The target is a bacterial DUF6572 domain-containing protein, possibly just one domain of it: MSIDQSETVDIISQAPDGTVVLTISDHLEWDAENEHLLLLQEKLNSYFRFLESGEIYESYPCAKGANFLLSLVCQFRPTEVALGFLERVRSIAESAGCGFSWGPLNGAYIDDHN

The starting binder is a nanobody: EVQLVESGGGLVQAGESLRLSCAASGSISGHLSNGWYRQPPGKQREGVAAIKLQGKLKYAESVKGRFAISKANAKNTVYLQMNSLRPEDTAVYYCKVLKGLDEYWGQGTQVTVSS

Computed backbone of the complex, before any changes:
Amino acid sequence: MSIDQSETVDIISQAPDGTVVLTISDHLEWDAENEHLLLLQEKLNSYFRFLESGEIYESYPCAKGANFLLSLVCQFRPTEVALGFLERVRSIAESAGCGFSWGPLNGAYIDDHN
Amino acid sequence: EVQLVESGGGLVQAGESLRLSCAASGSISGHLSNGWYRQPPGKQREGVAAIKLQGKLKYAESVKGRFAISKANAKNTVYLQMNSLRPEDTAVYYCKVLKGLDEYWGQGTQVTVSS
Repeated sequence: MSIDQSETVDIISQAPDGTVVLTISDHLEWDAENEHLLLLQEKLNSYFRFLESGEIYESYPCAKGANFLLSLVCQFRPTEVALGFLERVRSIAESAGCGFSWGPLNGAYIDDHN
Repeated sequence: EVQLVESGGGLVQAGESLRLSCAASGSISGHLSNGWYRQPPGKQREGVAAIKLQGKLKYAESVKGRFAISKANAKNTVYLQMNSLRPEDTAVYYCKVLKGLDEYWGQGTQVTVSS
């Protein structure tokens, strides 16, 4: 997945309750300069444009009338700064009628070792 | 950047109607949400009406059945039709636009409803 392809949606699926889930795969470490957060912000805005424009209904007709969830799947555990950003994104998305969640693939971040 | 200008406020008698307009100086195509908020005298700003994703409408319980939100994309304008106004509706009314992760607010327009 290329940074200059921020207008590309990674995965669209449907949960058992009918919710349409747009999944964002995020393989980047959380850096001190917040370059990752900037890239993530650009990617999130591309997903919001996809929803706002109605393009999703052409590509995925089952989405008509469905609830939406943007699901961020992170390889690395978010830092405190990243969590603050993610909490703000969730608040914004929910105000527009779209859920937002984040977490690891398969229950564990790559940097969570015992 | 989007600039928003509210108009249509004023002084009216209880039971009368007003129509507020919120004109955008830039493109409003692809808005995530469009909404109206109000701040009554001495109180916190509260949500009034919103157009959400898929055109789903949400209203505060206190205005439901009396107020109607709409928009005209060709005119870059969001409207709030306010019917059966009550003194409790007295407030500064603000429009809000959500474009992606960016929030934009208007300057506010005063609505005063006398008995």

The site centres on two helical stretches of the target, one bearing Asn45, Phe48, Arg49 and Glu52, the other Val89, Ile92, Ser95 and Ala96. Beside them, the target's Tyr57, Gly65, Ala66 and Phe68 meet the binder's Gln54. Residues are numbered sequentially along each chain, not by an antibody scheme.

All structures and binding effects described here come from computation, not from experiment. Each candidate is made from, and compared with, the baseline: the best design so far, initially the starting nanobody.

## Candidate 1

Q: In CDR1, the binder's Leu32 packs against the target's Phe48, Glu52 and Ala96, and makes a backbone hydrogen bond to Glu52. What does Leu32His do?

A: It is predicted to be neutral, so the baseline stays. His32 only grazes Glu52, but the binder's Lys52 and Leu53 gain target contacts, which may compensate.

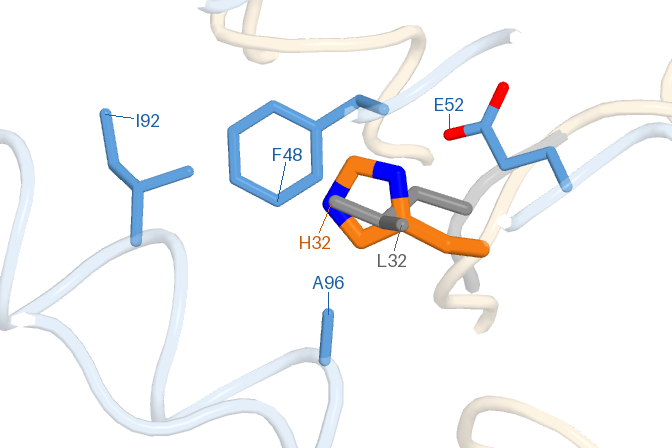
Leu32His near the target's Phe48, Glu52 and Ala96, with the old side chain gray, the new one orange and target residues blue. In every panel, a dashed line is a polar contact in that particular model; the discussion ignores those that don't recur across predictions.

## Candidate 2

Q: Gly100 in CDR3 offers only a backbone hydrogen bond to the target's Glu52. How does Gly100Gln fare?

A: It is predicted to improve binding and joins the baseline. Gln100 keeps that bond, adds another to Glu52, and packs against Asn45, Phe48, Arg49 and Glu52. A long, neutral, polar side chain seems to suit this surface of mixed charge, outweighing the loss of the binder's Leu101 backbone bond to Asn45.

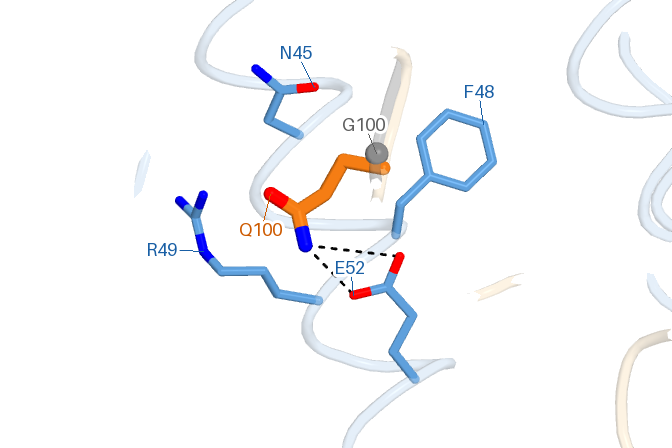
Gly100Gln with the target's Asn45, Phe48, Arg49 and Glu52.

## Candidate 3

Q: Gly30 in CDR1 just brushes the target's Glu52. What follows from Gly30Trp?

A: The candidate is expected to be a weaker binder and is dropped. The large ring gains no real contact, while the binder's Lys52 loses its packing against Ser95. The bulk may disturb the loops without offering anything in return.

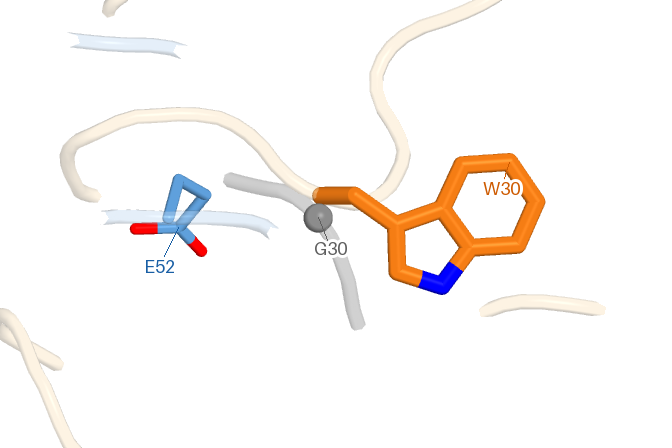
Gly30Trp beside the target's Glu52.

## Candidate 4

Q: The binder's Gln100 lies against the target's Asn45, Phe48, Arg49 and Glu52, hydrogen bonding to the last. What is the effect of Gln100Arg?

A: The modelled interface deteriorates, so glutamine stays. Arg100 retains the backbone bond to Glu52 but loses the other bond and the packing on Phe48 and Glu52; the binder's Leu101 also leaves Leu44. The new positive charge sits near the target's Arg49, making repulsion a likely cause.

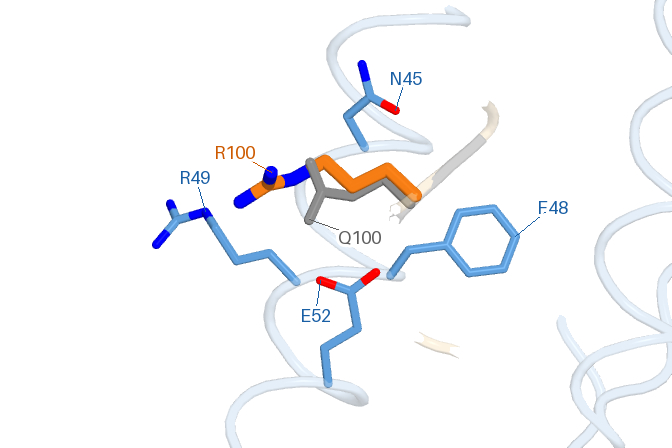
Gln100Arg with the target's Asn45, Phe48, Arg49 and Glu52.

## Candidate 5

Q: In CDR1, Leu32 touches the target's Phe48, Glu52 and Ala96, and Ser33 touches Ala96. How do Leu32His and Ser33Asp fare together?

A: The pair is predicted to bind far worse and is discarded. The contacts do not explain this: the packing persists, His32 hydrogen bonds to Glu52, and the binder's Lys52 bonds to the Ser95 backbone. Since Leu32His was neutral on the earlier baseline, suspicion falls on placing aspartate's charge against nonpolar Ala96, but Ser33Asp is not tested alone.

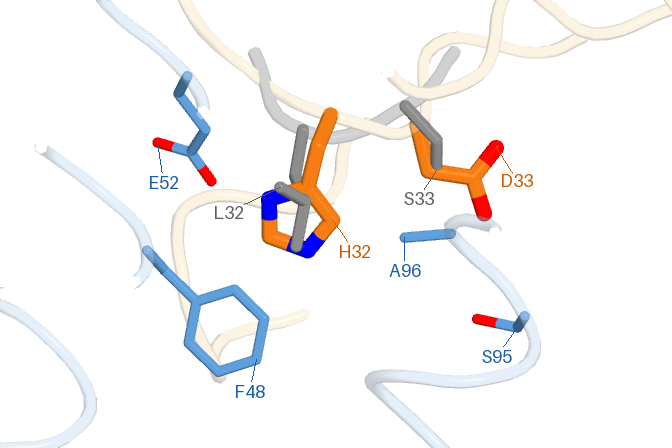
Leu32His and Ser33Asp near the target's Phe48, Glu52, Ser95 and Ala96.

## Candidate 6

Q: Leu98 in CDR3 rests on the target's Ile92. What happens with Leu98Lys?

A: It is predicted to impair binding, and leucine is retained. Lys98 hydrogen bonds to Ser95 but gives up Ile92. An exposed polar bond, which competes with water, is probably poor payment for hydrophobic packing.

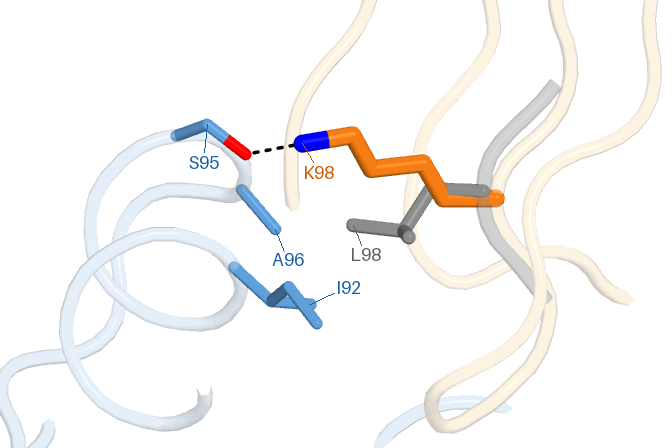
Leu98Lys near the target's Ile92, Ser95 and Ala96.

## Candidate 7

Q: The binder's Leu32 sits against the target's Phe48, Glu52 and Ala96. What does Leu32Met change?

A: Predicted binding is about the same, and the baseline stands. Met32 touches the same residues, as might be expected from a hydrophobic side chain of similar size.

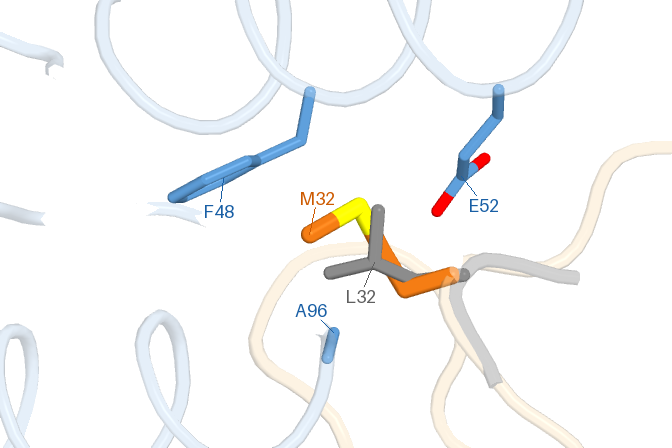
Leu32Met with the target's Phe48, Glu52 and Ala96.

## Candidate 8

Q: His31 in CDR1 grazes the target's Glu52, while Gln100 bonds to it and also packs on Asn45, Phe48 and Arg49. What comes of His31Tyr with Gln100Arg?

A: The combination is predicted to be deleterious and is not kept. Tyr31 remains marginal. Arg100 now forms a salt bridge with Glu52, yet still lies close to Arg49. Gln100Arg alone also lowered predicted binding, so it could account for the result, with the attraction apparently failing to offset the repulsion.

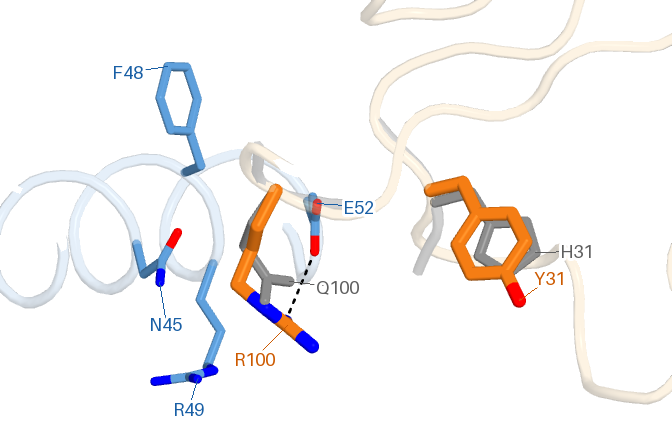
His31Tyr and Gln100Arg with the target's Asn45, Phe48, Arg49 and Glu52.

## Candidate 9

Q: In CDR2, Leu53 packs on the target's Leu51 and shares a backbone-to-backbone hydrogen bond with Ala96, while Lys56 hydrogen bonds to Asn67. How do Leu53Ala and Lys56Val fare?

A: This candidate is expected to be a much weaker binder and is set aside. It cannot be placed reliably on the target, so its contacts are unknown. Alanine has less reach and valine cannot form a side-chain hydrogen bond, but this pair alone cannot show which matters.

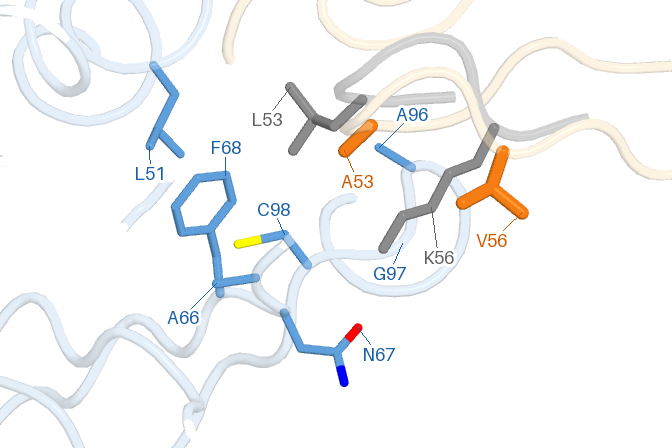
Leu53Ala and Lys56Val near the target's Leu51, Asn67, Phe68 and Ala96.

## Candidate 10

Q: The binder's Lys52, in CDR2, packs against the target's Ser95 and Ala96. What does Lys52Gln do?

A: The modelled interface improves, and Gln52 is carried forward alongside Gln100. It hydrogen bonds to the Ser95 backbone and packs on Ala96 and Gly97. A shorter, neutral amide may fit this helix end more comfortably than lysine, whose charge is costly to shield from water.

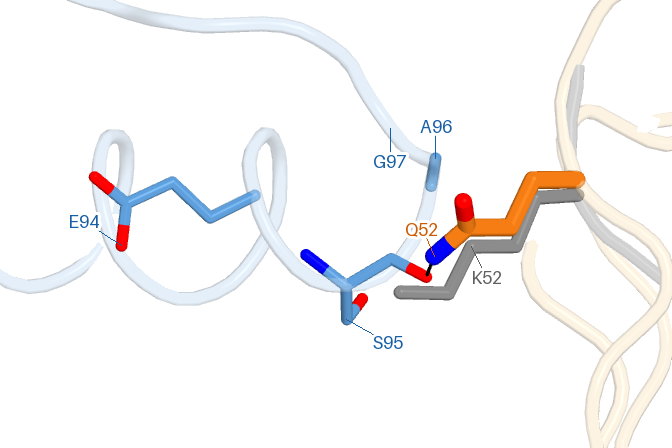
Lys52Gln with the target's Glu94, Ser95, Ala96 and Gly97.

## Candidate 11

Q: The binder's Gly30 makes only glancing contact with the target's Glu52. What is the result of Gly30Asp?

A: The substitution is predicted to be neutral and is not adopted. Asp30 is just as peripheral, perhaps too loosely associated with Glu52 for their like charges to matter.

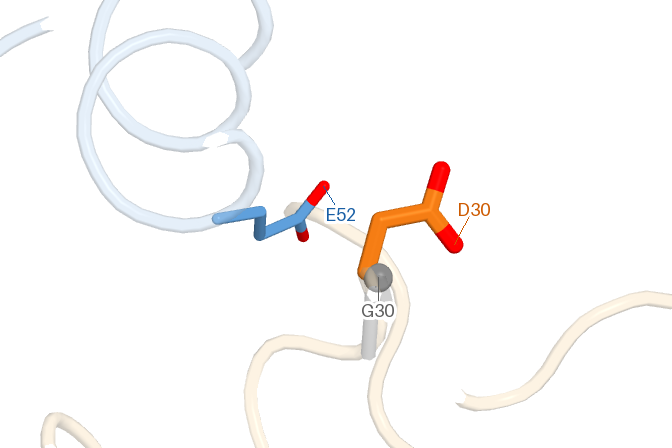
Gly30Asp beside the target's Glu52.

## Candidate 12

Q: The binder's Gln100 spans the target's Asn45, Phe48, Arg49 and Glu52, with hydrogen bonds to Glu52. How does Gln100Ile fare?

A: It is predicted to impair binding severely, so Gln100 remains. No dependable binding pose emerges. Isoleucine lacks a polar tip and branches next to the backbone, so it may crowd a largely polar surface that accommodates both glycine and glutamine.

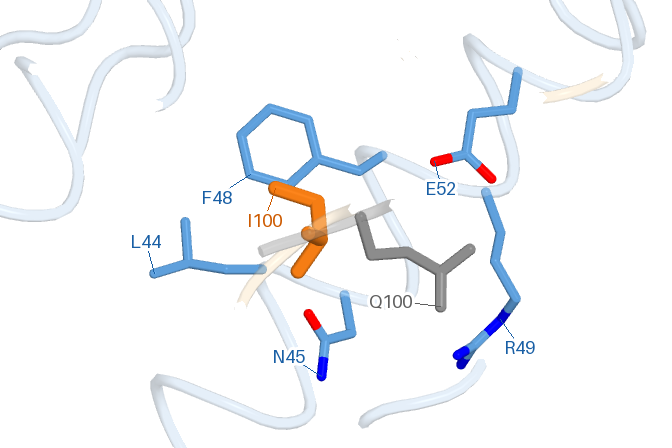
Gln100Ile laid onto the baseline's pose, with the target's Asn45, Phe48, Arg49 and Glu52.

## Candidate 13

Q: Leu53 in CDR2 contacts the target's Leu51 and Ala96, while Leu101 in CDR3 nestles among Leu44, Phe48, Val89 and Ile92. What follows from Leu53Gly with Leu101Lys?

A: The design is predicted to bind far worse and is dropped, with no trustworthy pose to inspect. Lysine would bring a charge into a hydrophobic pocket, and glycine could loosen CDR2. Either or both may be responsible.

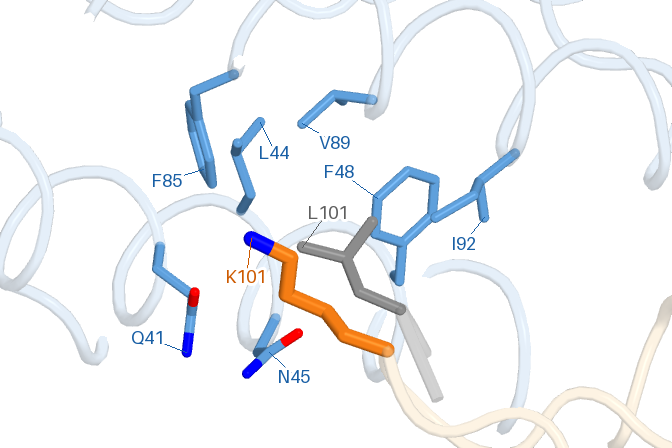
Leu101Lys laid onto the baseline's pose, among the target's Leu44, Phe48, Val89 and Ile92.

## Candidate 14

Q: Ser33 in CDR1 lies against the target's Ala96. What is the effect of Ser33Trp?

A: A weaker binder is expected, so serine stays. Trp33 keeps the Ala96 contact and adds a hydrogen bond to the Ser95 backbone, which leaves the decline unexplained by contacts. The ring may simply be too bulky here.

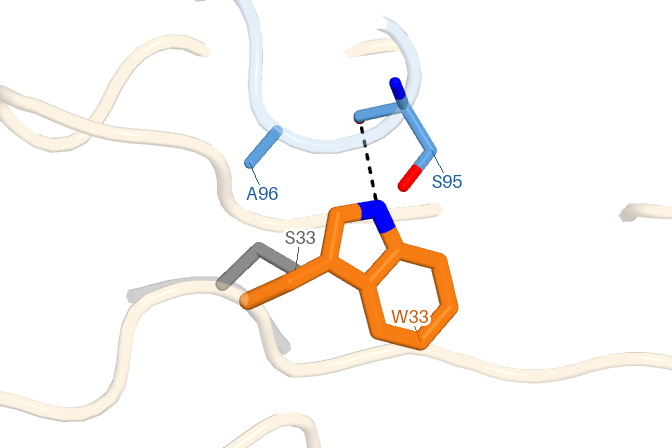
Ser33Trp with the target's Ser95 and Ala96.

## Candidate 15

Q: The binder's Leu53 meets the target's Leu51 with its side chain and Ala96 with its backbone. What does Leu53Ala do by itself?

A: It is predicted to be neutral, leaving the baseline unchanged. Ala53 keeps the backbone bond, and the binder's Leu32 takes over the contact with Leu51. Ser33 gains a bond to the Ser95 backbone, while Leu101 trades Ile92 for Gln41. The Leu53 side chain thus seems dispensable. That points to Lys56Val, or the combination, in candidate 9, although the baseline has since changed.

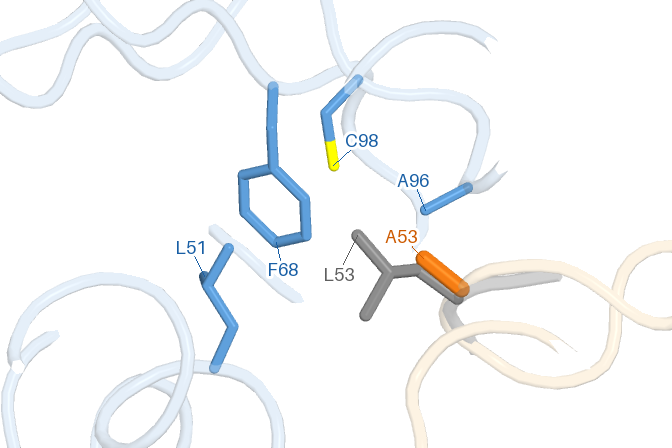
Leu53Ala near the target's Leu51, Phe68, Ala96 and Cys98.

## Candidate 16

Q: The binder's Leu101 packs between the helices, on the target's Leu44, Phe48, Val89 and Ile92. What happens with Leu101Pro?

A: It is predicted to be strongly deleterious and is discarded. The model finds no convincing placement. Proline is nonpolar, but it probably cannot reach into the pocket, and its ring may distort CDR3.

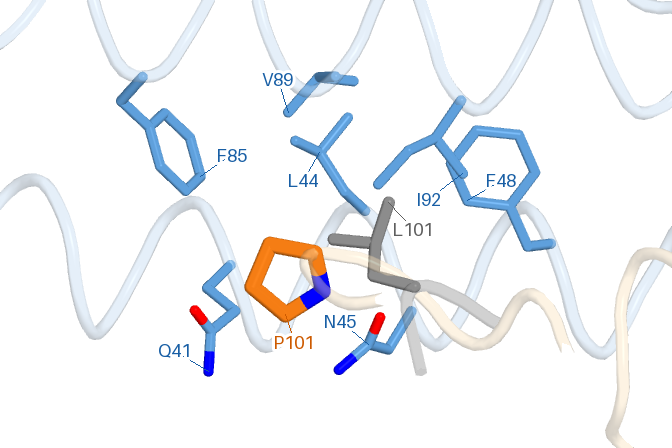
Leu101Pro with the target's Leu44, Phe48, Val89 and Ile92.

## Candidate 17

Q: In CDR1, Gly30 and His31 each skim the target's Glu52. How do Gly30Asn and His31Thr fare together?

A: The pair is predicted to improve binding, and both enter the baseline. Asn30 packs against Glu52, while Thr31 still hardly reaches it. A modest neutral amide may suit this acidic rim, or threonine may help shape the loop; neither substitution is tested alone, so the credit cannot be divided.

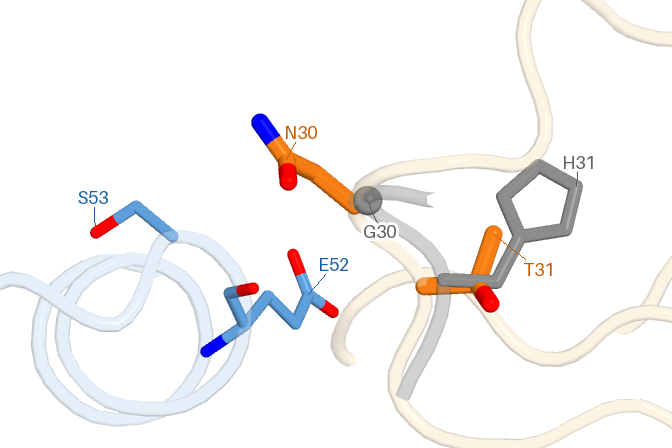
Gly30Asn and His31Thr near the target's Glu52 and Ser53.

## Candidate 18

Q: Asn34 in CDR1 has no consistent contact with the target. What does Asn34Val do?

A: Predicted binding is essentially unchanged, and asparagine stays. Val34 also remains clear of the target. The backbone bond between the binder's Leu53 and the target's Ala96 disappears, apparently at little cost.

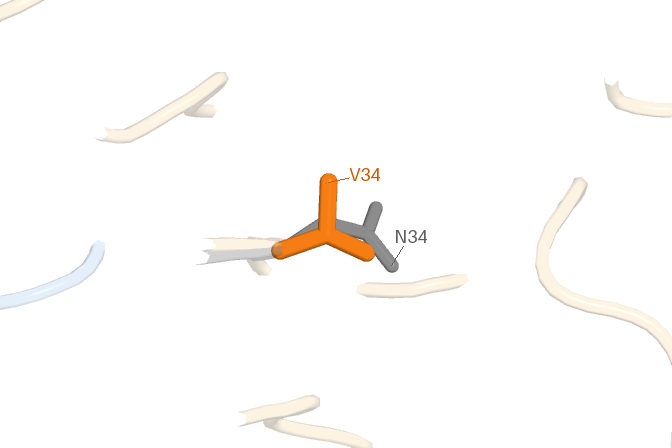
Asn34Val, with no target residue close enough to be drawn.

## The final design

Candidate 17 is the best overall, carrying Gly30Asn, His31Thr, Lys52Gln and Gly100Gln. Its interface is modelled with confidence, and it is predicted to bind far better than the starting nanobody.

Its sequence is: EVQLVESGGGLVQAGESLRLSCAASGSISNTLSNGWYRQPPGKQREGVAAIQLQGKLKYAESVKGRFAISKANAKNTVYLQMNSLRPEDTAVYYCKVLKQLDEYWGQGTQVTVSS

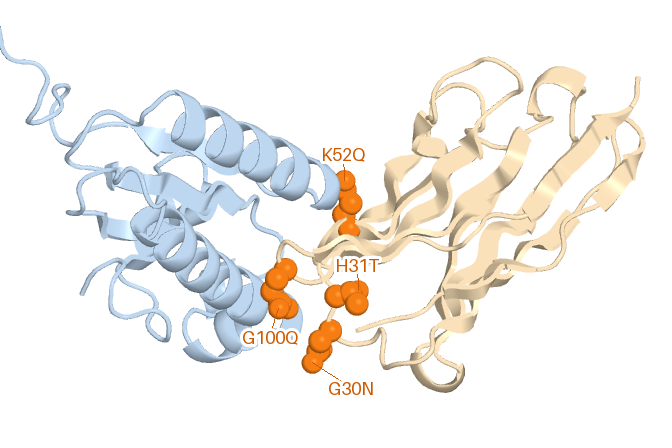
The final complex, with the target pale blue, the binder pale orange and side chains that differ from the start as orange spheres.

## What this target wants

The predictions favor a hydrophobic core bordered by neutral polar side chains. The binder's Leu101 fills the pocket formed by the target's Leu44, Phe48, Val89 and Ile92, with Leu98 also covering Ile92. At binder position 32, leucine and methionine serve about equally against Phe48 and Ala96.

Around that core, they favor glutamine at binder position 100, facing Arg49 and Glu52, and at position 52, facing the Ser95 backbone. Asn30 and Thr31 are favored as a pair, and small, uncharged Ser33 is best left alone. Position 53 tolerates alanine. Gln54 packs and hydrogen bonds around the target's Gly65, but is never varied, so its importance is untested.

The predictions argue against arginine or isoleucine at binder position 100, lysine at 98, proline at 101 and tryptophan at 30 or 33. Asp33, Val56 and the Gly53–Lys101 pair deserve caution, though none of these substitutions is tested singly. An added hydrogen bond or salt bridge is not enough by itself: predicted binding here appears to depend as much on size, charge and the packing given up.